# Reshaping a nanobody against a cupin protein

The starting design is a nanobody that rests its CDR3 loop against a cupin type-2 domain-containing protein from Actinomycetota, with CDR2 and the framework alongside. All structures and outcomes here are computed, not measured.

Target sequence: MTDSGPWTVRNLREIDDAAAGHGFGEIQEARFASKELEATRTGLSLQRIKPDRSSAFAHRHREAEEIYVVLSGSGHAHLDGETIELRPLDALRVAPAVVRSFAAGPDGLELLALGAAHPGDAELIPPAG

Starting design: QVQLQESGGGSVQAGGSLKLSCAASGRSISDYAVGWFRQAPGQDREFVATIFKDGGTNYADSVKGRFTISRDNAKNTGYLQMNSLKPEDTAVYYCAALRLSYFGTPELLAYWGQGTQVTVSS

Here is the predicted structure of the unmutated complex.
């Protein structure tokens, strides 16, 4: 860990895309900011589902609530079998146990994802389909 | 850190079958979902199948009904049974151990094997 003062500034688009390294670059981008910001209590990522694509997996948590904010584009969330349409500046709160995944419309879907830090809290789930 | 070794690749005639194995070491494979991916020359790596920790599975549409993913946690090994093979299934096949790393938002972590060549001749 390098020096961290009481604040950190990073541009999220300048953080490396982790999805490309995991073979999912045709589907999505994922930029995970918490370590770059040296955050200890809050998680943040910038995620994008590419036009007309869907998340490669779903997930849920034991403890953490997550909030998603749509920055651009359109699409929908799949939440425990329900479909919720999304548009810019929608904010979506998802309780821990809800299985969630996303699908993008023709312009893609770009989201911030935020949650409290809970190590080891998440579970991979098959996507809804 | 988990390490993966694929085996079982080779050449086969169209309509034939192969079974790939993915032997894990260093960590128990029971802590991971196991995935198979493939990459043909000049193409991006493509998802094939995943078997999750709970036994649930997901398949790419192009292989559904022909391929079966399985795992044997006691042998620390994942498998891909490939039936009714077609020339378009020709690729290097990679297994991956997949898990979420979580700090406020989940991050997919993938640990890759070296790949095994599958060639299907018409």
């Amino acid at each position: 860990m390098t020096d961290s003062g009481p604040w950190t500034v990073r541009n999220l688009r300048e953080i490396d895309d982790a999805a490309a390294g995991h073979g999912f670059g045709e589907i999505q981008e994922a930029r995970f900011a918490s370590k770059e910001l040296e955050a200890t209590r809050t998680g943040l990522s910038l995620q994008r589902i590419k036009p007309d694509r869907s998340s490669a997996f779903a997930h849920r948590h034991r403890e953490a609530e997550e909030i998603y904010v749509v920055l651009s584009g359109s699409g929908h969330a799949h939440l425990d079998g329900e479909t919720i349409e999304l548009r810019p500046l929608d904010a979506l709160r998802v309780a821990p146990a809800v299985v969630r995944s996303f699908a993008a419309g023709p312009d893609g879907l770009e989201l911030l994802a935020l949650g409290a830090a809970h190590p080891g809290d998440a579970e991979l789930i098959p996507p809804a389909g | 850190q988990v390490q993966l070794q694929e085996s079982g690749g080779g050449s086969v005639q169209a309509g034939g079958s192969l079974k790939l194995s993915c032997a894990a070491s260093g960590r128990s494979i029971s802590d991971y979902a196991v995935g198979w991916f493939r990459q043909a020359p000049g193409q991006d790596r493509e998802f094939v199948a995943t078997i999750f920790k709970d036994g649930g599975t997901n398949y790419a549409d192009s292989v559904k009904g022909r391929f079966t993913i399985s795992r044997d946690n006691a042998k620390n090994t994942g498998y891909l049974q490939m039936n009714s093979l077609k020339p378009e299934d020709t690729a290097v096949y990679y297994c991956a151990a997949l898990r979420l790393s979580y700090f406020g938002t989940p991050e997919l972590l993938a640990y890759w094997g070296q790949g095994t060549q599958v060639t299907v001749s018409s």

Numbering is sequential along each chain, not an antibody scheme. In binder CDR3, Leu100 and Leu108 both meet target Phe57 and Leu124, while Thr105 lies against the target's strands. Binder Phe52, in CDR2, covers target Leu124 to Pro126.

## CDR3 and its surroundings

What does Gly104Ala/Thr105Asn/Leu108Val do?

Result: It ranks worse than the start and is dropped. Originally, Gly104 shares a backbone hydrogen bond with target Gly115, Thr105 meets target Leu44, Ala113 and Leu114, and Leu108 covers a hydrophobic patch. The variant cannot be placed reliably, so crowding, added polarity and shorter reach are only possible causes.

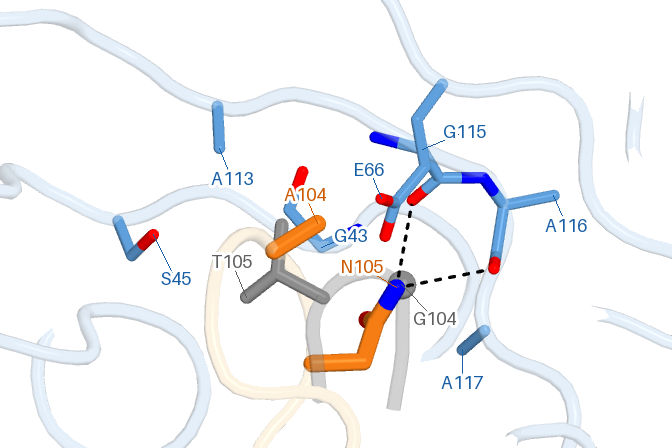
Thr105Asn and Gly104Ala near target Ser45, Ala113 and Gly115, with old side chains gray, new ones orange and target residues blue. In every panel, a dashed line is a polar contact in that particular model; a bond that most other predictions lack is treated as absent in the text.

How does Asn58Tyr/Phe103Asp/Glu107Pro fare?

Result: The calculation disfavors it. Beforehand, Asn58 in CDR2 touches target Pro127, Phe103 meets target Ser34, Ala39, Thr40 and Ala117, and Glu107 lies against target Phe32. No dependable arrangement emerges; the new charge or the backbone constraint of proline may unsettle CDR3.

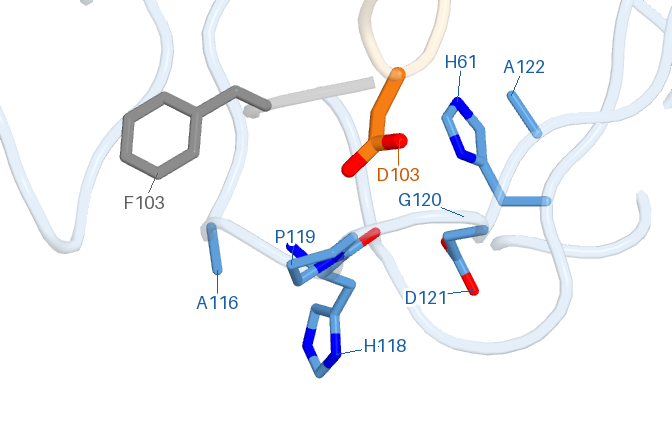
Phe103Asp, laid onto the earlier design's pose, near target His61, His118 and Pro119.

What about Tyr102Arg/Leu108Ile?

Result: It ranks about level, and the start is kept. Tyr102 touches target His61, Ala64, His118, Asp121 and Ala122 and hydrogen-bonds to the target backbone, whereas arginine meets only target Pro119. Ile108 keeps target Phe24 and Phe57 but loses Leu124. New contacts from binder Leu98 and Pro106 may offset the losses.

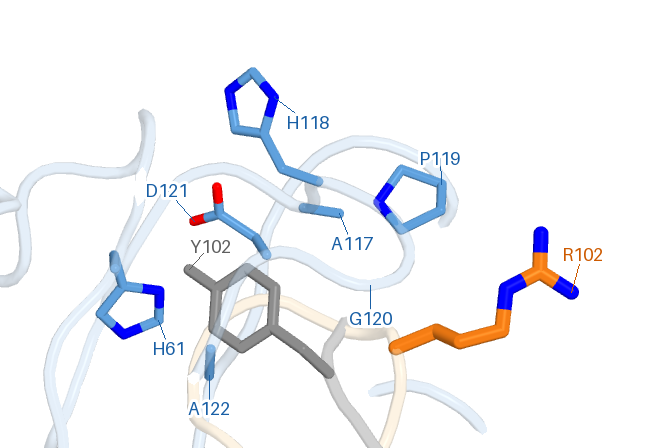
Tyr102Arg beside target His61, Pro119 and Asp121.

How does Ala110Gln, late in CDR3, compare?

Result: It ranks better and becomes the best design so far. Alanine simply rests against target His22, while the longer glutamine hydrogen-bonds to that residue's backbone. An amide able to reach this partner plausibly explains the gain.

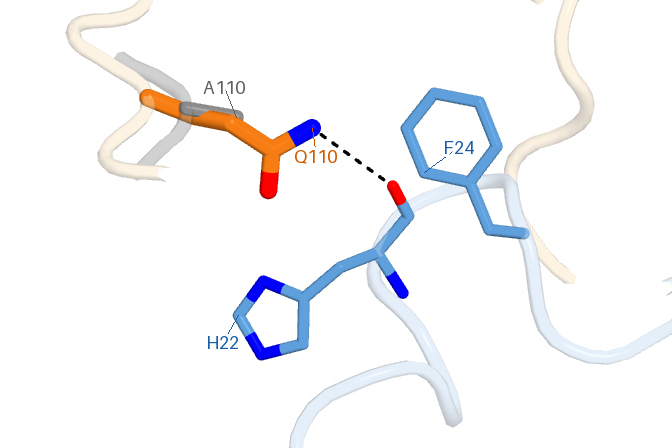
Ala110Gln beside target His22 and Phe24.

What follows from Gly104Arg/Leu108Phe?

Result: It scores far below the best design so far. In that design Gly104 only grazes target Gly43 and Ala117, and arginine finds no stable partner. Phe108 loses leucine's contact with target Leu124, and binder Thr105 leaves target Leu44 and Ala113. The added bulk may lift the loop.

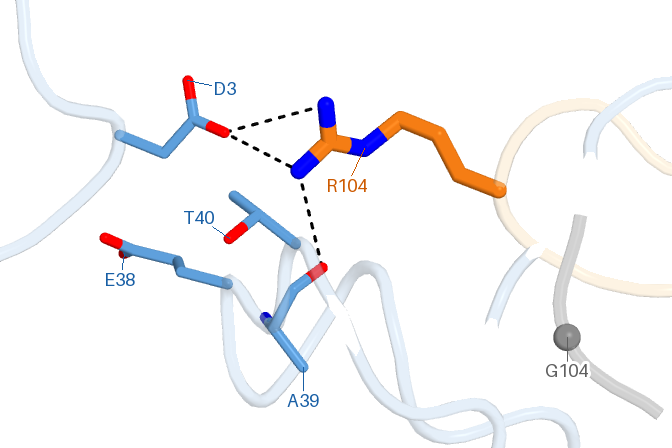
Gly104Arg, with the old binder laid onto the new pose, near target Glu38, Ala39 and Thr40.

## CDR1, CDR2 and the target's C-terminal stretch

Where does Phe52Leu/Gly56Asn rank?

Result: Far worse. Phe52 now spans target Phe57 and Leu124 to Pro127, with Gly56 just brushing target Pro126. The variant has no trustworthy placement. Leucine may cover this nonpolar surface less well, or asparagine may strain the CDR2 turn.

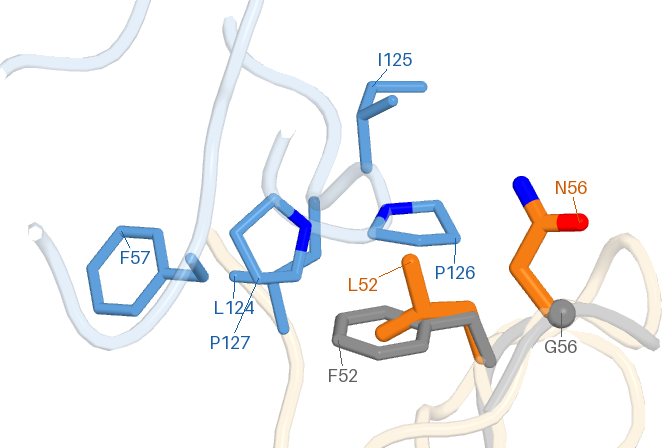
Phe52Leu/Gly56Asn, laid onto the earlier design's pose, near target Phe57, Leu124 and Pro126.

What happens with Ala33Trp/Asp54Leu?

Result: It is strongly disfavored. Ala33, in CDR1, skims target Leu124, and Asp54, in CDR2, rests on target Pro126. Tryptophan may be too large here, but the predicted complex is too uncertain to show a cause.

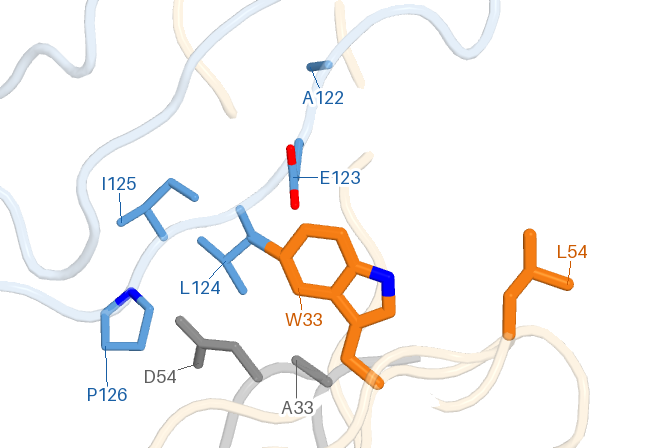
Ala33Trp/Asp54Leu near target Glu123, Leu124 and Pro126.

## The binding loops across the target's face

Does Phe103His change the ranking?

Result: Hardly, and it is not kept. Phe103 touches target Pro119 in the best design so far, while histidine makes no lasting contact, suggesting that this ring contributes little.

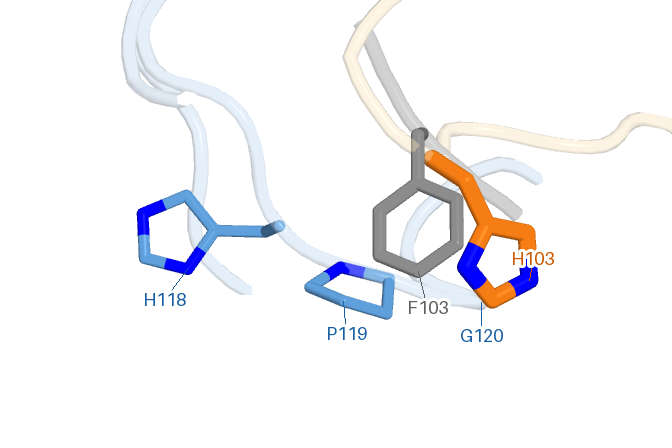
Phe103His near target His118, Pro119 and Gly120.

How does Phe52Glu/Leu100Trp/Gly104Glu fare?

Result: It ranks far worse and cannot be positioned with confidence. It puts charges at hydrophobic Phe52 and tiny Gly104, and enlarges Leu100, which fits among target Phe57, His59 and Ala122 to Leu124. Any of these could spoil the fit.

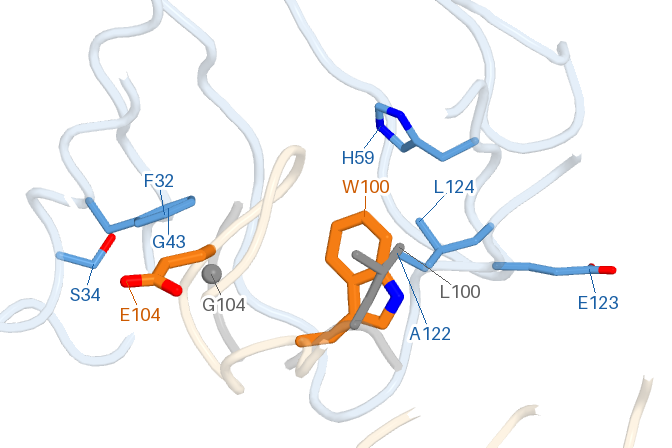
Leu100Trp and Gly104Glu near target Ser34, His59 and Leu124.

What does Asp54Met/Tyr102Thr/Glu107His do?

Result: It scores about the same and is not carried forward. Tyr102 now only skirts target His118 to Asp121; threonine settles closer and hydrogen-bonds to the backbone of target His118 and Gly120. His107 keeps target Phe32, but Met54 loses target Pro126. Gains and losses may cancel.

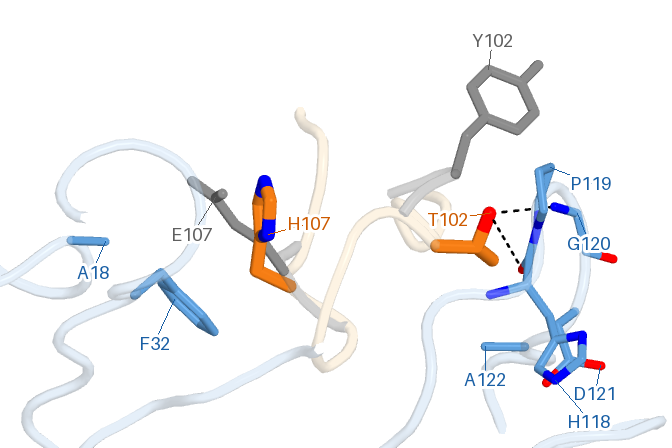
Tyr102Thr and Glu107His with target Phe32, His118 and Gly120.

And Asp54Lys/Tyr102Asn?

Result: The calculation favors it, and both substitutions join Gln110. Lys54 trades contact with target Pro126 for a salt bridge to target Glu123, despite the positive target Arg60 nearby. Asn102 rests on target Pro119, which tyrosine only grazed. Either the charge pairing or the closer fit could be responsible.

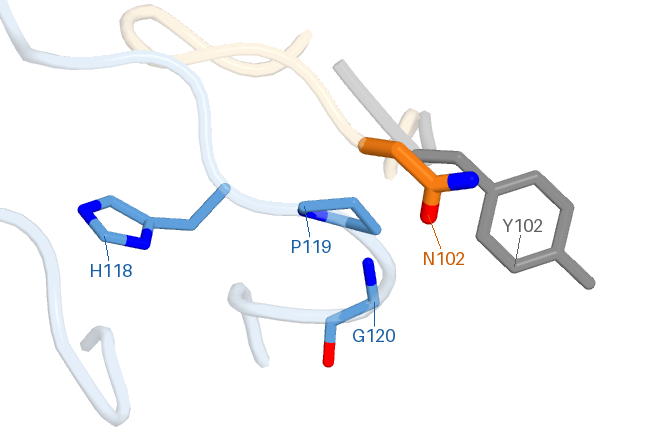
Tyr102Asn beside target His118, Pro119 and Gly120.

What is the effect of Pro106Trp in CDR3?

Result: It scores below the best design so far. Proline sits against target His59, His61 and Ala122; tryptophan keeps His59 but exchanges the others for target Gln47 and Phe57. Binder Leu100 also loses target Glu123. Compact, rigid proline probably holds the loop in a more suitable shape.

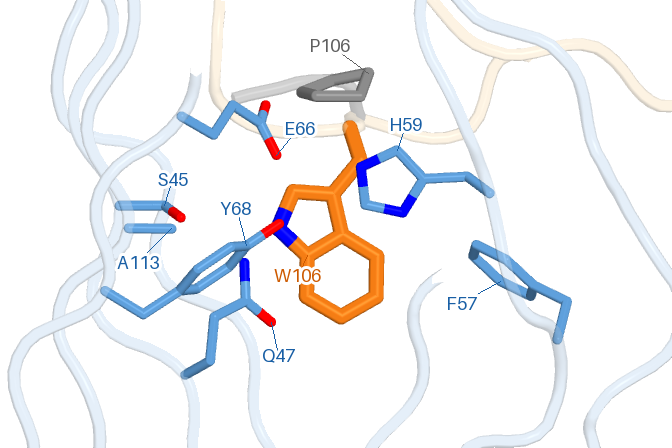
Pro106Trp among target Gln47, Phe57 and His59.

How does Asp31Thr/Arg99Gln/Phe103His compare?

Result: It scores above the best design so far and replaces it. Binder position 31, in CDR1, has no stable contact before or after, and position 99 still only brushes target Leu124. His103 meets target Pro119, whereas phenylalanine grazed target Ala117.

Binder Asn102 gains a hydrogen bond to the backbone of target Ala116, and the Gly104 backbone gains one to target Ser34. CDR3 may therefore sit better, although binder Glu46 now approaches the like-charged target Glu26. Phe103His alone was neutral earlier, so it cannot take the credit.

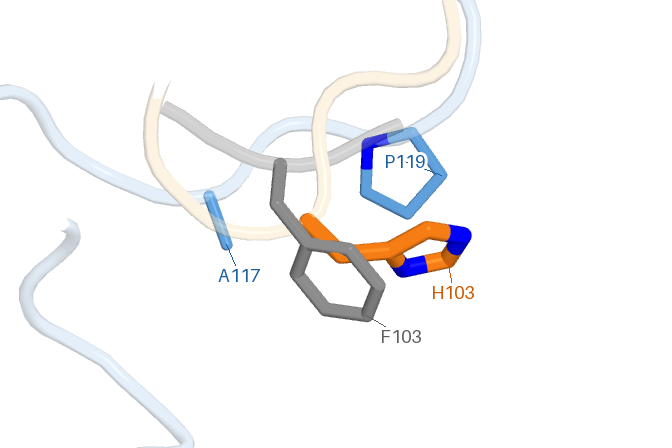
Phe103His beside target Ala117 and Pro119.

What comes of Thr105Val/Glu107Asp/Leu108Phe?

Result: It is heavily disfavored. Valine lacks the hydroxyl of Thr105, losing a hydrogen bond to target Ser45 and keeping only target Ala113. The shorter Asp107 retains target Phe32 but loses His22. Phe108 holds target Phe57 alone, where leucine also reached His22, Phe24 and Leu124. These combined losses probably explain the drop.

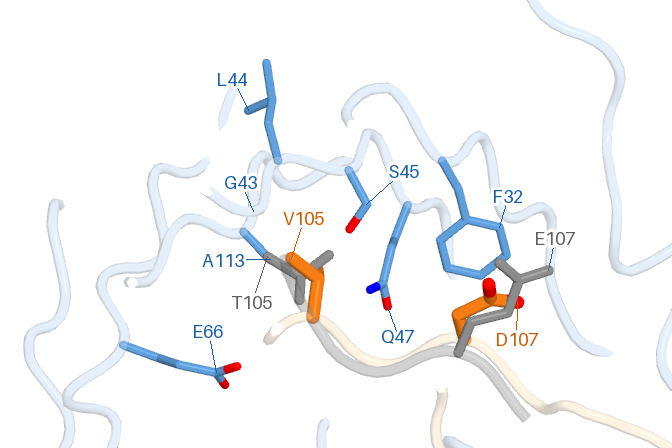
Thr105Val and Glu107Asp near target Phe32, Ser45 and Ala113.

## CDR2 and the central hydrophobic patch

Where does Phe52Pro/Glu107Tyr land?

Result: Far below the best design so far. Pro52 gives up phenylalanine's broad contact, and Tyr107 meets target Phe24 and Phe57 instead of His22 and Phe32. The nanobody sits differently, perhaps because its CDR2 anchor is gone.

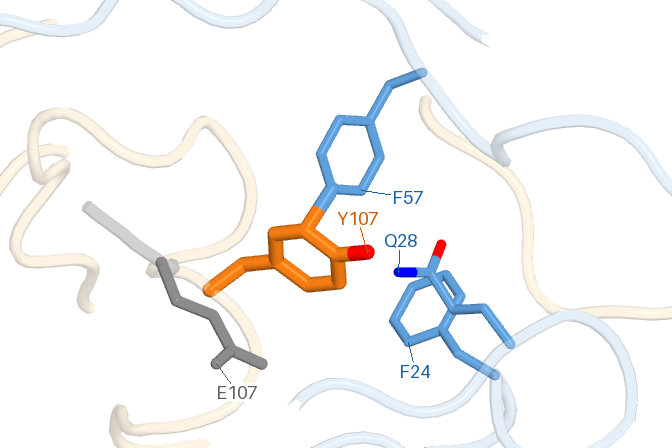
Glu107Tyr, with the old binder laid onto the new pose, near target Phe24, Gln28 and Phe57.

What about Lys54Asn/Pro106Trp/Leu108Met?

Result: It ranks far worse. Asn54 removes the charge near target Arg60 and touches target Pro126. Trp106 reaches target Phe32, Gln47 and Phe57 but again abandons His61 and Ala122, while Met108 loses target His22 and Phe24. Binder Asn102 loses hydrogen bonds to target Ala116 and Asp121, suggesting a disturbance along CDR3.

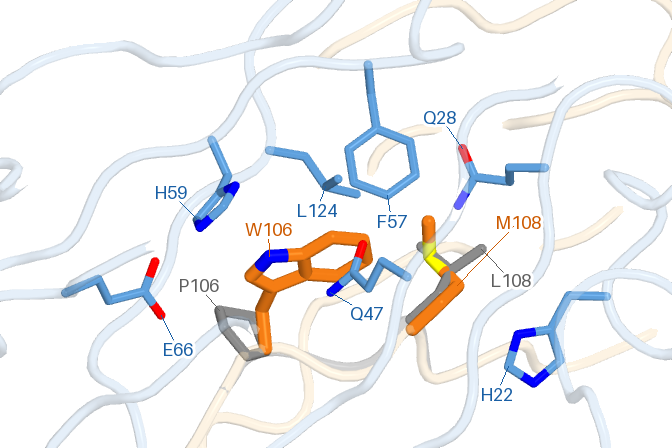
Pro106Trp and Leu108Met among target His22, Phe57, His59 and Leu124.

What does Gly56Ala do in CDR2?

Result: The calculation strongly disfavors it. Both residues only brush target Pro126, so direct contact does not explain the drop. Binder Phe52 loses target Pro127 and binder Asn58 loses its hydrogen bond to the backbone of target Ala56, though binder Gln110 gains one to target His22. Glycine may permit a turn that alanine resists.

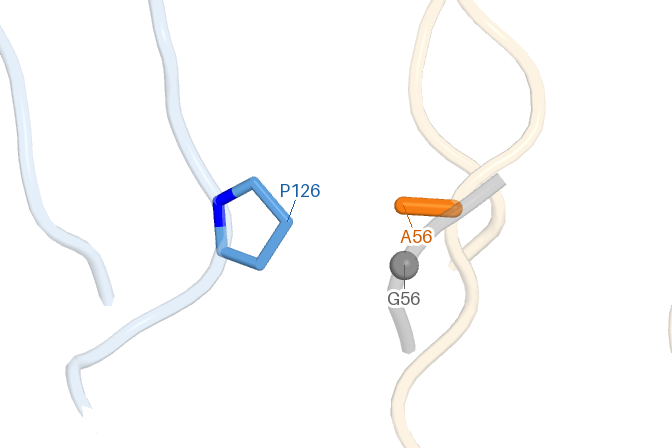
Gly56Ala beside target Pro126.

## The whole interface

The overall best design carries Asp31Thr/Asp54Lys/Arg99Gln/Tyr102Asn/Phe103His/Ala110Gln. It ranks far better than the start, and its interface is predicted with confidence.

Final design: QVQLQESGGGSVQAGGSLKLSCAASGRSISTYAVGWFRQAPGQDREFVATIFKKGGTNYADSVKGRFTISRDNAKNTGYLQMNSLKPEDTAVYYCAALQLSNHGTPELLQYWGQGTQVTVSS

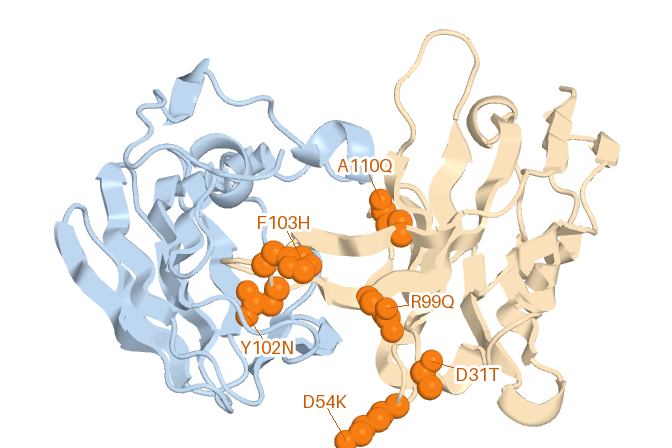
The final complex, with the target pale blue, the binder pale orange and side chains that differ from the start as orange spheres.

The predictions favor a hydrophobic core of binder Phe52, Leu100 and Leu108 around target Phe57 and Leu124. They also favor keeping glycine at binder positions 56 and 104, proline at 106, and threonine at 105 to hydrogen-bond with target Ser45.

Around that core they favor polar side chains: Gln110 reaching the backbone of target His22, Asn102 and His103 along the target's Ala116 to Asp121 stretch, and Lys54 in CDR2. Only Gln110 shows a gain on its own.

The predictions argue against alanine at binder position 56 and tryptophan at 106. Less certainly, since the substitutions come in groups, they argue against removing the ring at 52 or adding bulk at 33, 100, 104 or 108.